Fitting a nanobody loop against a strand and helices of a bacterial ABM domain protein

This site posed a mixed chemical problem. A beta strand offered backbone groups that needed well-aligned hydrogen bond partners, while the surface beside it mingled greasy leucines with charged side chains. The target was a bacterial ABM domain-containing protein, and the binder was a nanobody. Nothing was measured at the bench: every structure and outcome here was computed.

Target sequence: MITVLASITVKDGSMEEFLRIFKENVSAVLAEEGCIEYYPAIDTRTDLPPQIYQENTVTIIEKWQSLAALKAHLATAHMLAYKEATASMLETLSLKILENA

Starting nanobody: EVQLVESGGGVVQPGRSLRLSCAASGFSVSDYGMHWVRQAPGKGLEWIGNILPDGSTNYNPSLKSLVTISRDDSTNTLYLQMNSLRAEDTAIYYCARDWARESTGGLLFLLYWGKGTLVTVSS

Numbering runs sequentially along each chain, with no antibody scheme. The starting nanobody made its contacts through CDR3. Its Trp99 lay among target Tyr82, Lys83, Ala87, Leu90 and Leu93, its residues 101 to 104 followed the target strand from Glu91 to Leu95, and its Leu108, Phe109 and Leu111 reached the helices. Every change was made to the nanobody and judged against the current lead, the best design up to that point.

Round 1 tried p.Glu102Tyr. The glutamate had made backbone hydrogen bonds with target Glu91 and Leu93. The predicted outcome for binding was an improvement, and the variant became the current lead. Tyr102 kept the bond to Leu93, lacked the one to Glu91, and rested against target Thr92. The ring probably helped by covering a threonine that the glutamate had left unused.

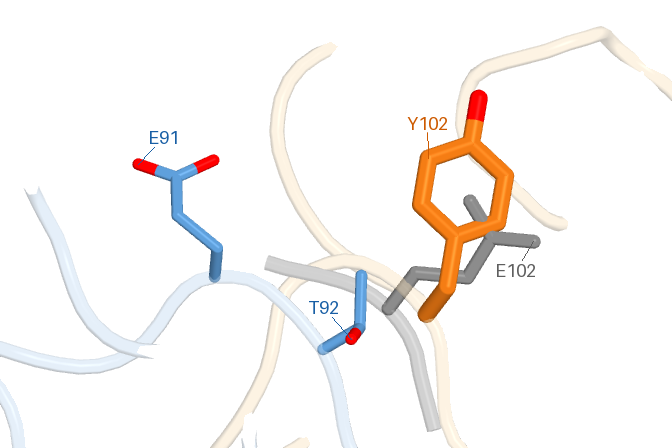
The p.Glu102Tyr change, with the old side chain in gray, the new one in orange, and target Glu91 and Thr92 in blue. Only one of the repeated predictions is pictured each time, with dashes for its possible hydrogen bonds; the description keeps to bonds found in a majority of the models.

Round 2 made p.Thr104Ser, where the threonine hydrogen bonded to the backbone of target Leu93 and Leu95. Predicted affinity came out about level, so the threonine stayed. Serine made the same bonds, suggesting that the threonine's methyl group added little.

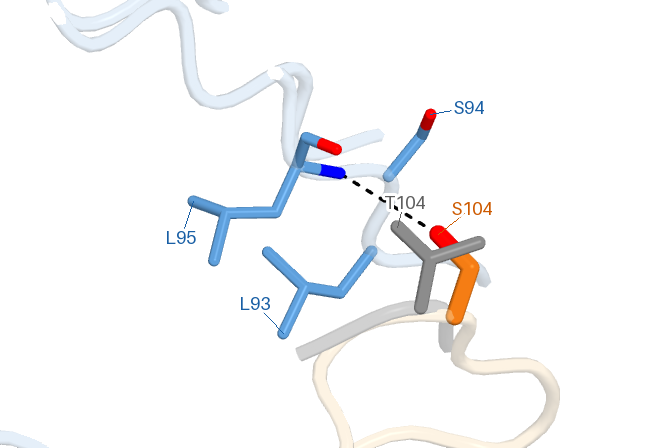
The p.Thr104Ser change beside target Leu93, Ser94 and Leu95.

Round 3 introduced p.Ser103Asp at a serine that only grazed target Leu93. Binding-wise, the variant was predicted to be impaired, and it was dropped. Aspartate grazed Leu93 too, but binder Tyr102 and Thr104 lost their backbone bonds to that residue, and Trp99 lost a contact it had with target Ile8. A carboxylate may have been hard to accommodate here without pulling the loop off the strand.

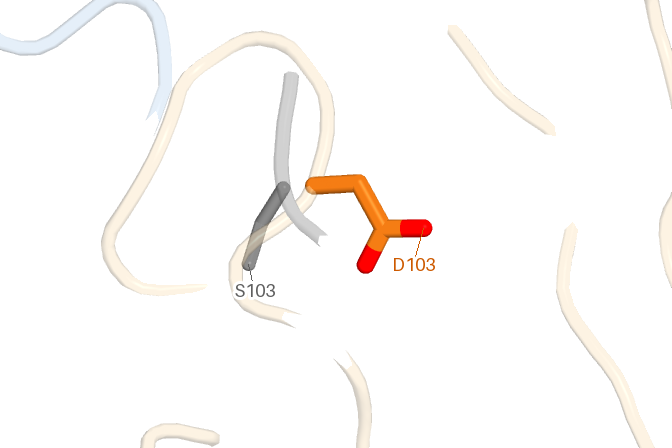
The p.Ser103Asp change, with the old binder laid onto the new pose and no target residue near enough to draw.

Round 4 tested p.Gly105Ser. The glycine brushed target Leu93 and Leu95. Adding the serine was expected to leave binding much the same, and the current lead stood. Ser105 settled against Leu95, while hydrogen bonds from binder Thr104 to target Leu95 and from binder Leu108 to target Lys83 disappeared. The gain and losses may have cancelled.

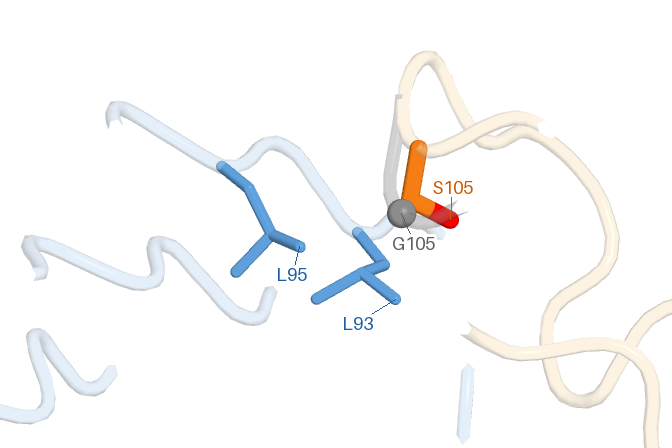
The p.Gly105Ser change next to target Leu93 and Leu95.

Round 5 made p.Asp98Ser, at a residue with no lasting target contact. The computed affinity roughly equalled that of the current lead, so the aspartate remained. Serine found no steady partner either, which probably explains the indifference, although binder Thr104 lost its bond to target Leu95.

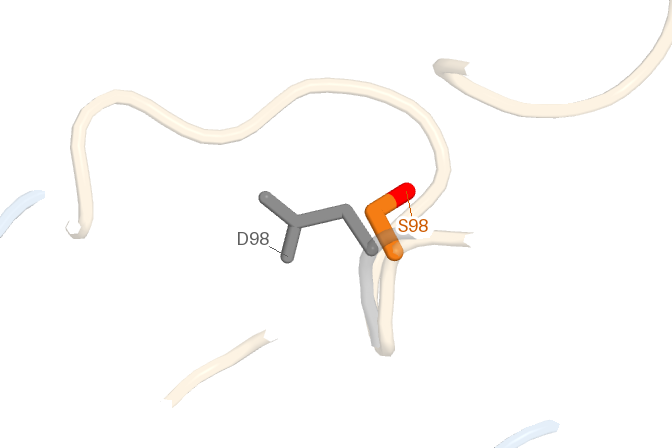
The p.Asp98Ser change, with no target residue close enough to show.

Round 6 combined p.Gly105Met and p.Phe109Arg. The glycine lightly touched target Leu93 and Leu95, and the phenylalanine lay against both of those and Leu74. The predicted outcome was a steep decline in binding, and neither change was kept. The variant could not be placed reliably on the target. Putting a charge among leucines was a plausible cause, but so was the added bulk at 105, and this round could not separate them.

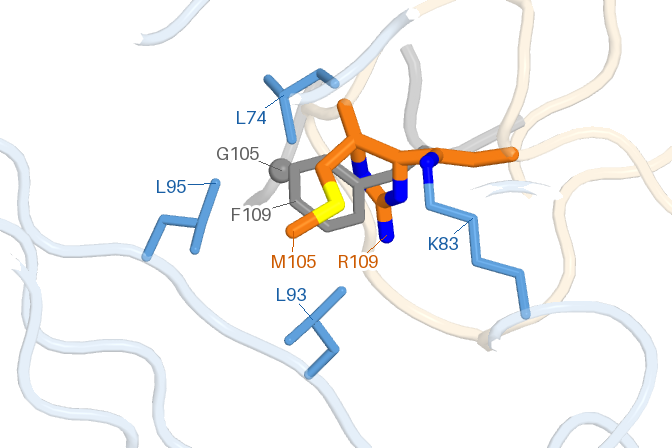
The p.Gly105Met and p.Phe109Arg changes with target Leu74, Lys83, Leu93 and Leu95.

Round 7 paired p.Ala100Ser with p.Leu108Ile. The alanine contacted target Leu90 and Thr92, while the leucine leaned on target Lys71 and Leu74 and bonded through its backbone to Lys83. Predicted affinity went sharply down, and the pair was discarded. With no trustworthy model of the complex, the cause stayed open. A hydroxyl in a snug nonpolar spot, or branching close to the backbone at 108, could have disturbed the fit.

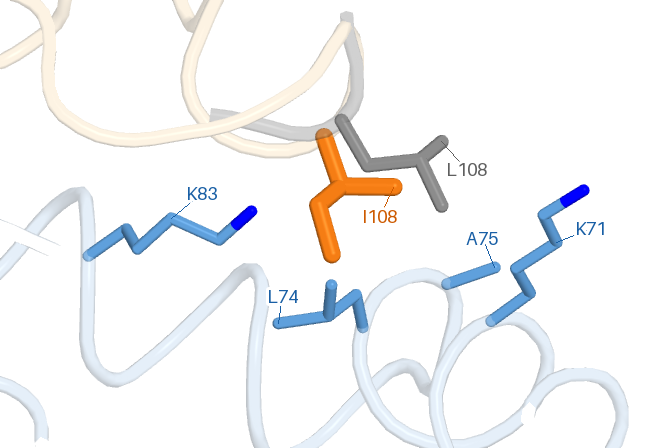
The p.Leu108Ile change, laid onto the earlier design's pose, with target Lys71, Leu74, Ala75 and Lys83.

Round 8 tried p.Gly105Leu alone, at the glycine skimming target Leu93 and Leu95. In terms of binding, the variant was modelled as impaired, so glycine stayed. No dependable bound arrangement emerged. Although leucine matched those neighbours chemically, the loop may have lacked room for it or needed a backbone shape that glycine adopts more easily.

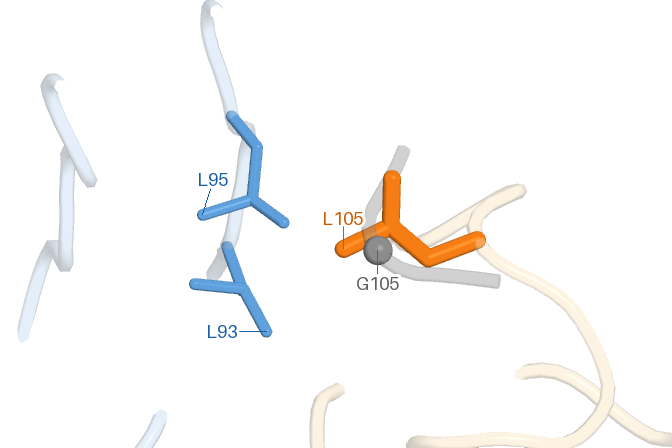
The p.Gly105Leu change near target Leu93 and Leu95.

Round 9 made p.Arg101Asn and p.Tyr102Phe. The arginine held target Glu91 through a salt bridge, packing and a backbone bond, and the tyrosine covered target Thr92 and bonded to the Leu93 backbone. Adding these changes was expected to make binding far weaker, and both were dropped. The complex was too uncertain to read contacts from. Asparagine cannot form a salt bridge, which made it a likely culprit, though the missing tyrosine hydroxyl could also have mattered.

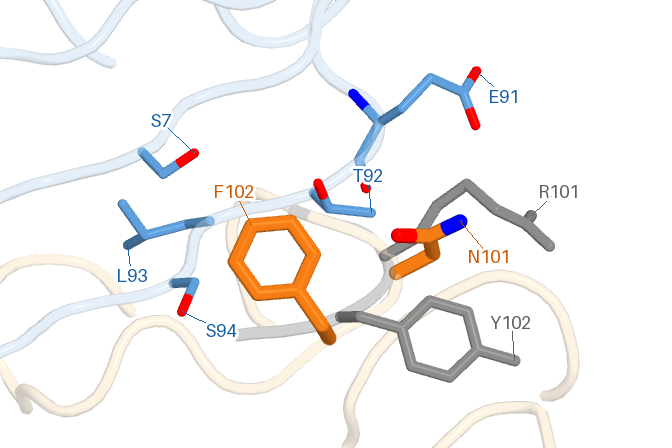
The p.Arg101Asn and p.Tyr102Phe changes, laid onto the earlier design's pose, with target Ser7 and Glu91 through Ser94.

Round 10 brought p.Tyr102Leu and p.Thr104Glu. Both old residues paired with the backbone of target Leu93, with the tyrosine also touching Thr92 and the threonine bonding to Leu95. The predicted affinity trailed that of the current lead, which was retained. Leu102 still touched Thr92 and made backbone bonds with Glu91 and Leu93. Glu104 kept the Leu93 bond and met target Ser94, but had no bond to Leu95. Since that bond had vanished harmlessly in rounds 4 and 5, the new charge or the lost ring may have mattered more.

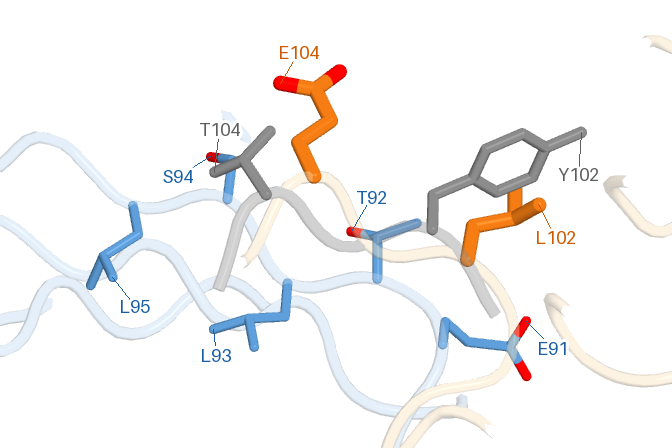
The p.Tyr102Leu and p.Thr104Glu changes along target Glu91 through Leu95.

Round 11 tested p.Gly105Ile, again where glycine sat at the edge of target Leu93 and Leu95. The computed outcome for binding was a decline, and the change was set aside. Like the leucine variant, this one had no convincing placement, consistent with a position that tolerates bulk poorly.

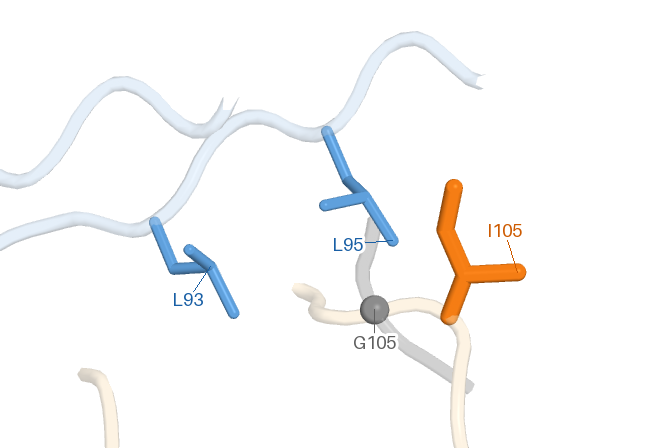
The p.Gly105Ile change, laid onto the earlier design's pose, with target Leu93 and Leu95.

Round 12 introduced p.Leu108Pro. The leucine touched target Lys71 and Leu74, and its backbone bonded to Lys83. Predicted affinity went up, and Pro108 joined Tyr102 in the current lead. Proline kept the Leu74 contact and the Lys83 bond but no longer reached Lys71. The contacts did not explain the gain, though the ring may have stiffened the loop in a shape suited to binding.

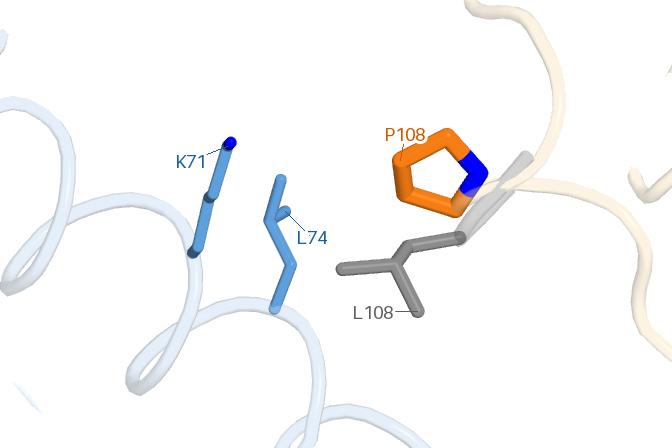
The p.Leu108Pro change with target Lys71 and Leu74.

Round 13 made p.Ser103Thr, at the serine in glancing contact with target Leu93. For binding, the variant was predicted to be badly impaired, and serine stayed. Threonine actually sat more firmly against Leu93, so the contacts offered no explanation. Taken with the aspartate result, this suggested that the loop had trouble accepting something larger than serine here.

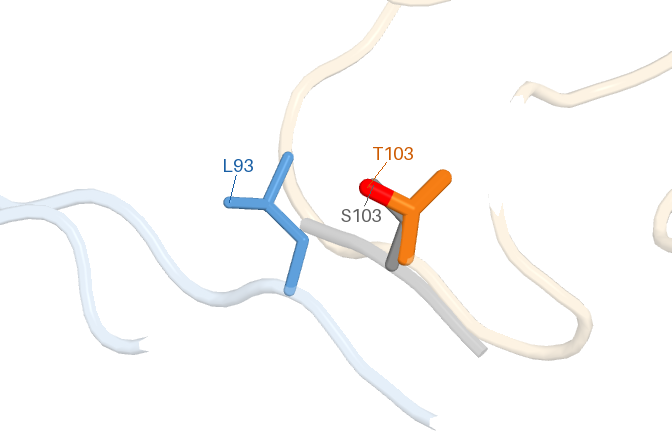
The p.Ser103Thr change beside target Leu93.

Round 14 combined p.Asp31Glu and p.Arg101Lys. The aspartate, in CDR1, had no consistent target contact, while the arginine lay against target Glu91 with a salt bridge and a backbone bond. Adding the pair was expected to make binding tighter, and both entered the current lead. Glu31 also lacked a steady partner. Lys101 preserved the interactions with Glu91 despite coming near the like charge of target Lys11. The shorter cation may have fitted better, but neither change was tested alone, so neither can take the credit.

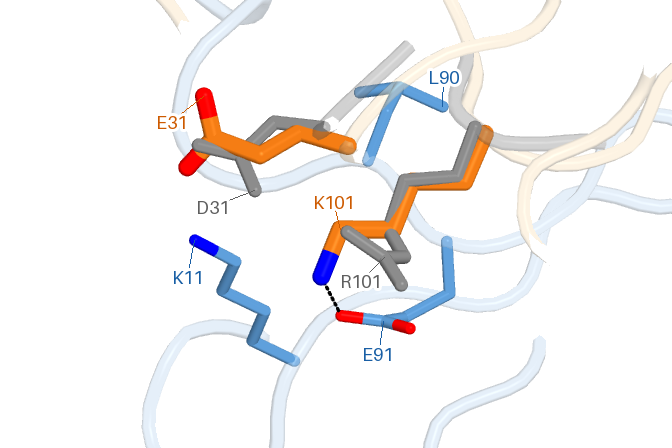
The p.Asp31Glu and p.Arg101Lys changes, with target Lys11, Leu90 and Glu91.

Round 15 tried p.Tyr102Pro with p.Thr104Ser. By then the tyrosine made backbone bonds with target Glu91 and Leu93 while covering Thr92, and the threonine bonded to Leu93 and Leu95. The modelled affinity fell far behind that of the current lead, and the pair was rejected. No credible complex was obtained. As p.Thr104Ser had been neutral earlier, proline was the likelier cause, since it lacks the backbone NH used in strand pairing.

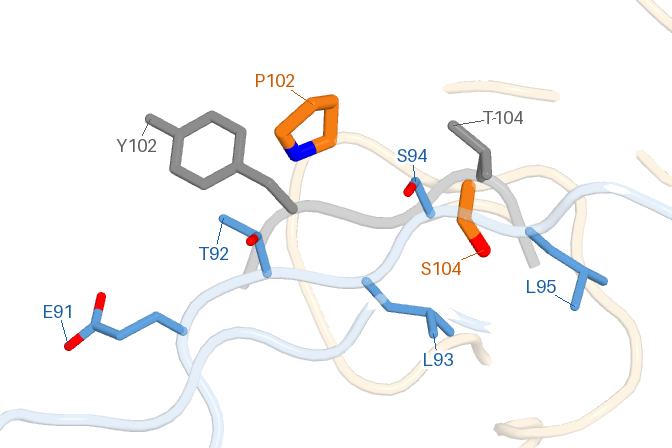
The p.Tyr102Pro and p.Thr104Ser changes along target Glu91 through Leu95.

Round 16 applied p.Gly105Ser to the current lead, whose glycine still brushed target Leu93 and Leu95. The predicted outcome was a large decline in binding, so glycine was kept. This time serine only grazed those leucines, and binder Thr104 again lost its bond to Leu95. Those contacts hardly accounted for the size of the drop. Perhaps the loop, now carrying Pro108 and Lys101, had less freedom to adjust than in round 4.

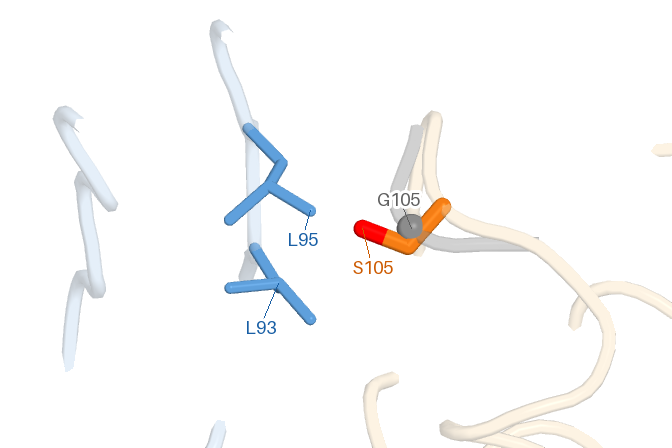
The p.Gly105Ser change with target Leu93 and Leu95.

The best design overall came from round 14 and carried p.Asp31Glu, p.Arg101Lys, p.Glu102Tyr and p.Leu108Pro. It was predicted to bind far better than the start, although confidence in its modelled interface was only moderate.

Final nanobody: EVQLVESGGGVVQPGRSLRLSCAASGFSVSEYGMHWVRQAPGKGLEWIGNILPDGSTNYNPSLKSLVTISRDDSTNTLYLQMNSLRAEDTAIYYCARDWAKYSTGGLPFLLYWGKGTLVTVSS

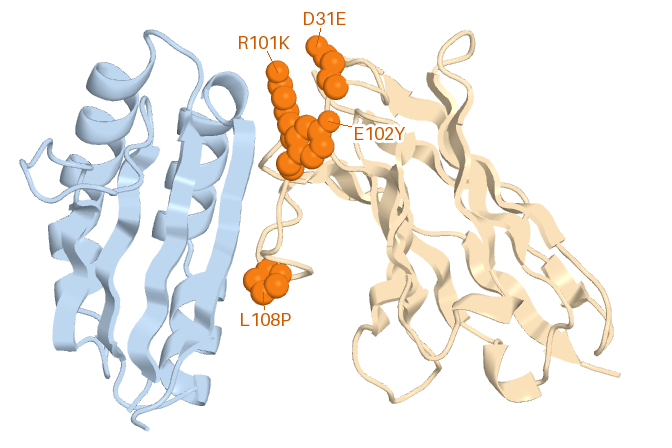
The whole final complex, with the target in pale blue, the binder in pale orange, and side chains that differ from the start as orange spheres.

Overall, the predictions favored a CDR3 that paired its backbone with the target strand from Glu91 to Leu95. On the binder, that went with a positive side chain at 101 facing target Glu91, tyrosine at 102 over target Thr92, and a small hydroxyl residue at 104. Nonpolar packing came from Trp99, Ala100 and Phe109 against the target's leucines, with proline preferred at 108 by target Leu74, and Leu111 against target Lys83 and Glu84. Trp99 also hydrogen bonded to target Lys83 and Thr86, but it and Leu111 were never varied, so their importance rested on modelled contacts alone.

The predictions also favored keeping serine at 103 and glycine at 105, where larger side chains never helped and usually hurt. With less certainty, because these changes came in pairs, they argued against proline at 102, glutamate at 104, arginine at 109, losing the charge at 101, and combining serine at 100 with isoleucine at 108.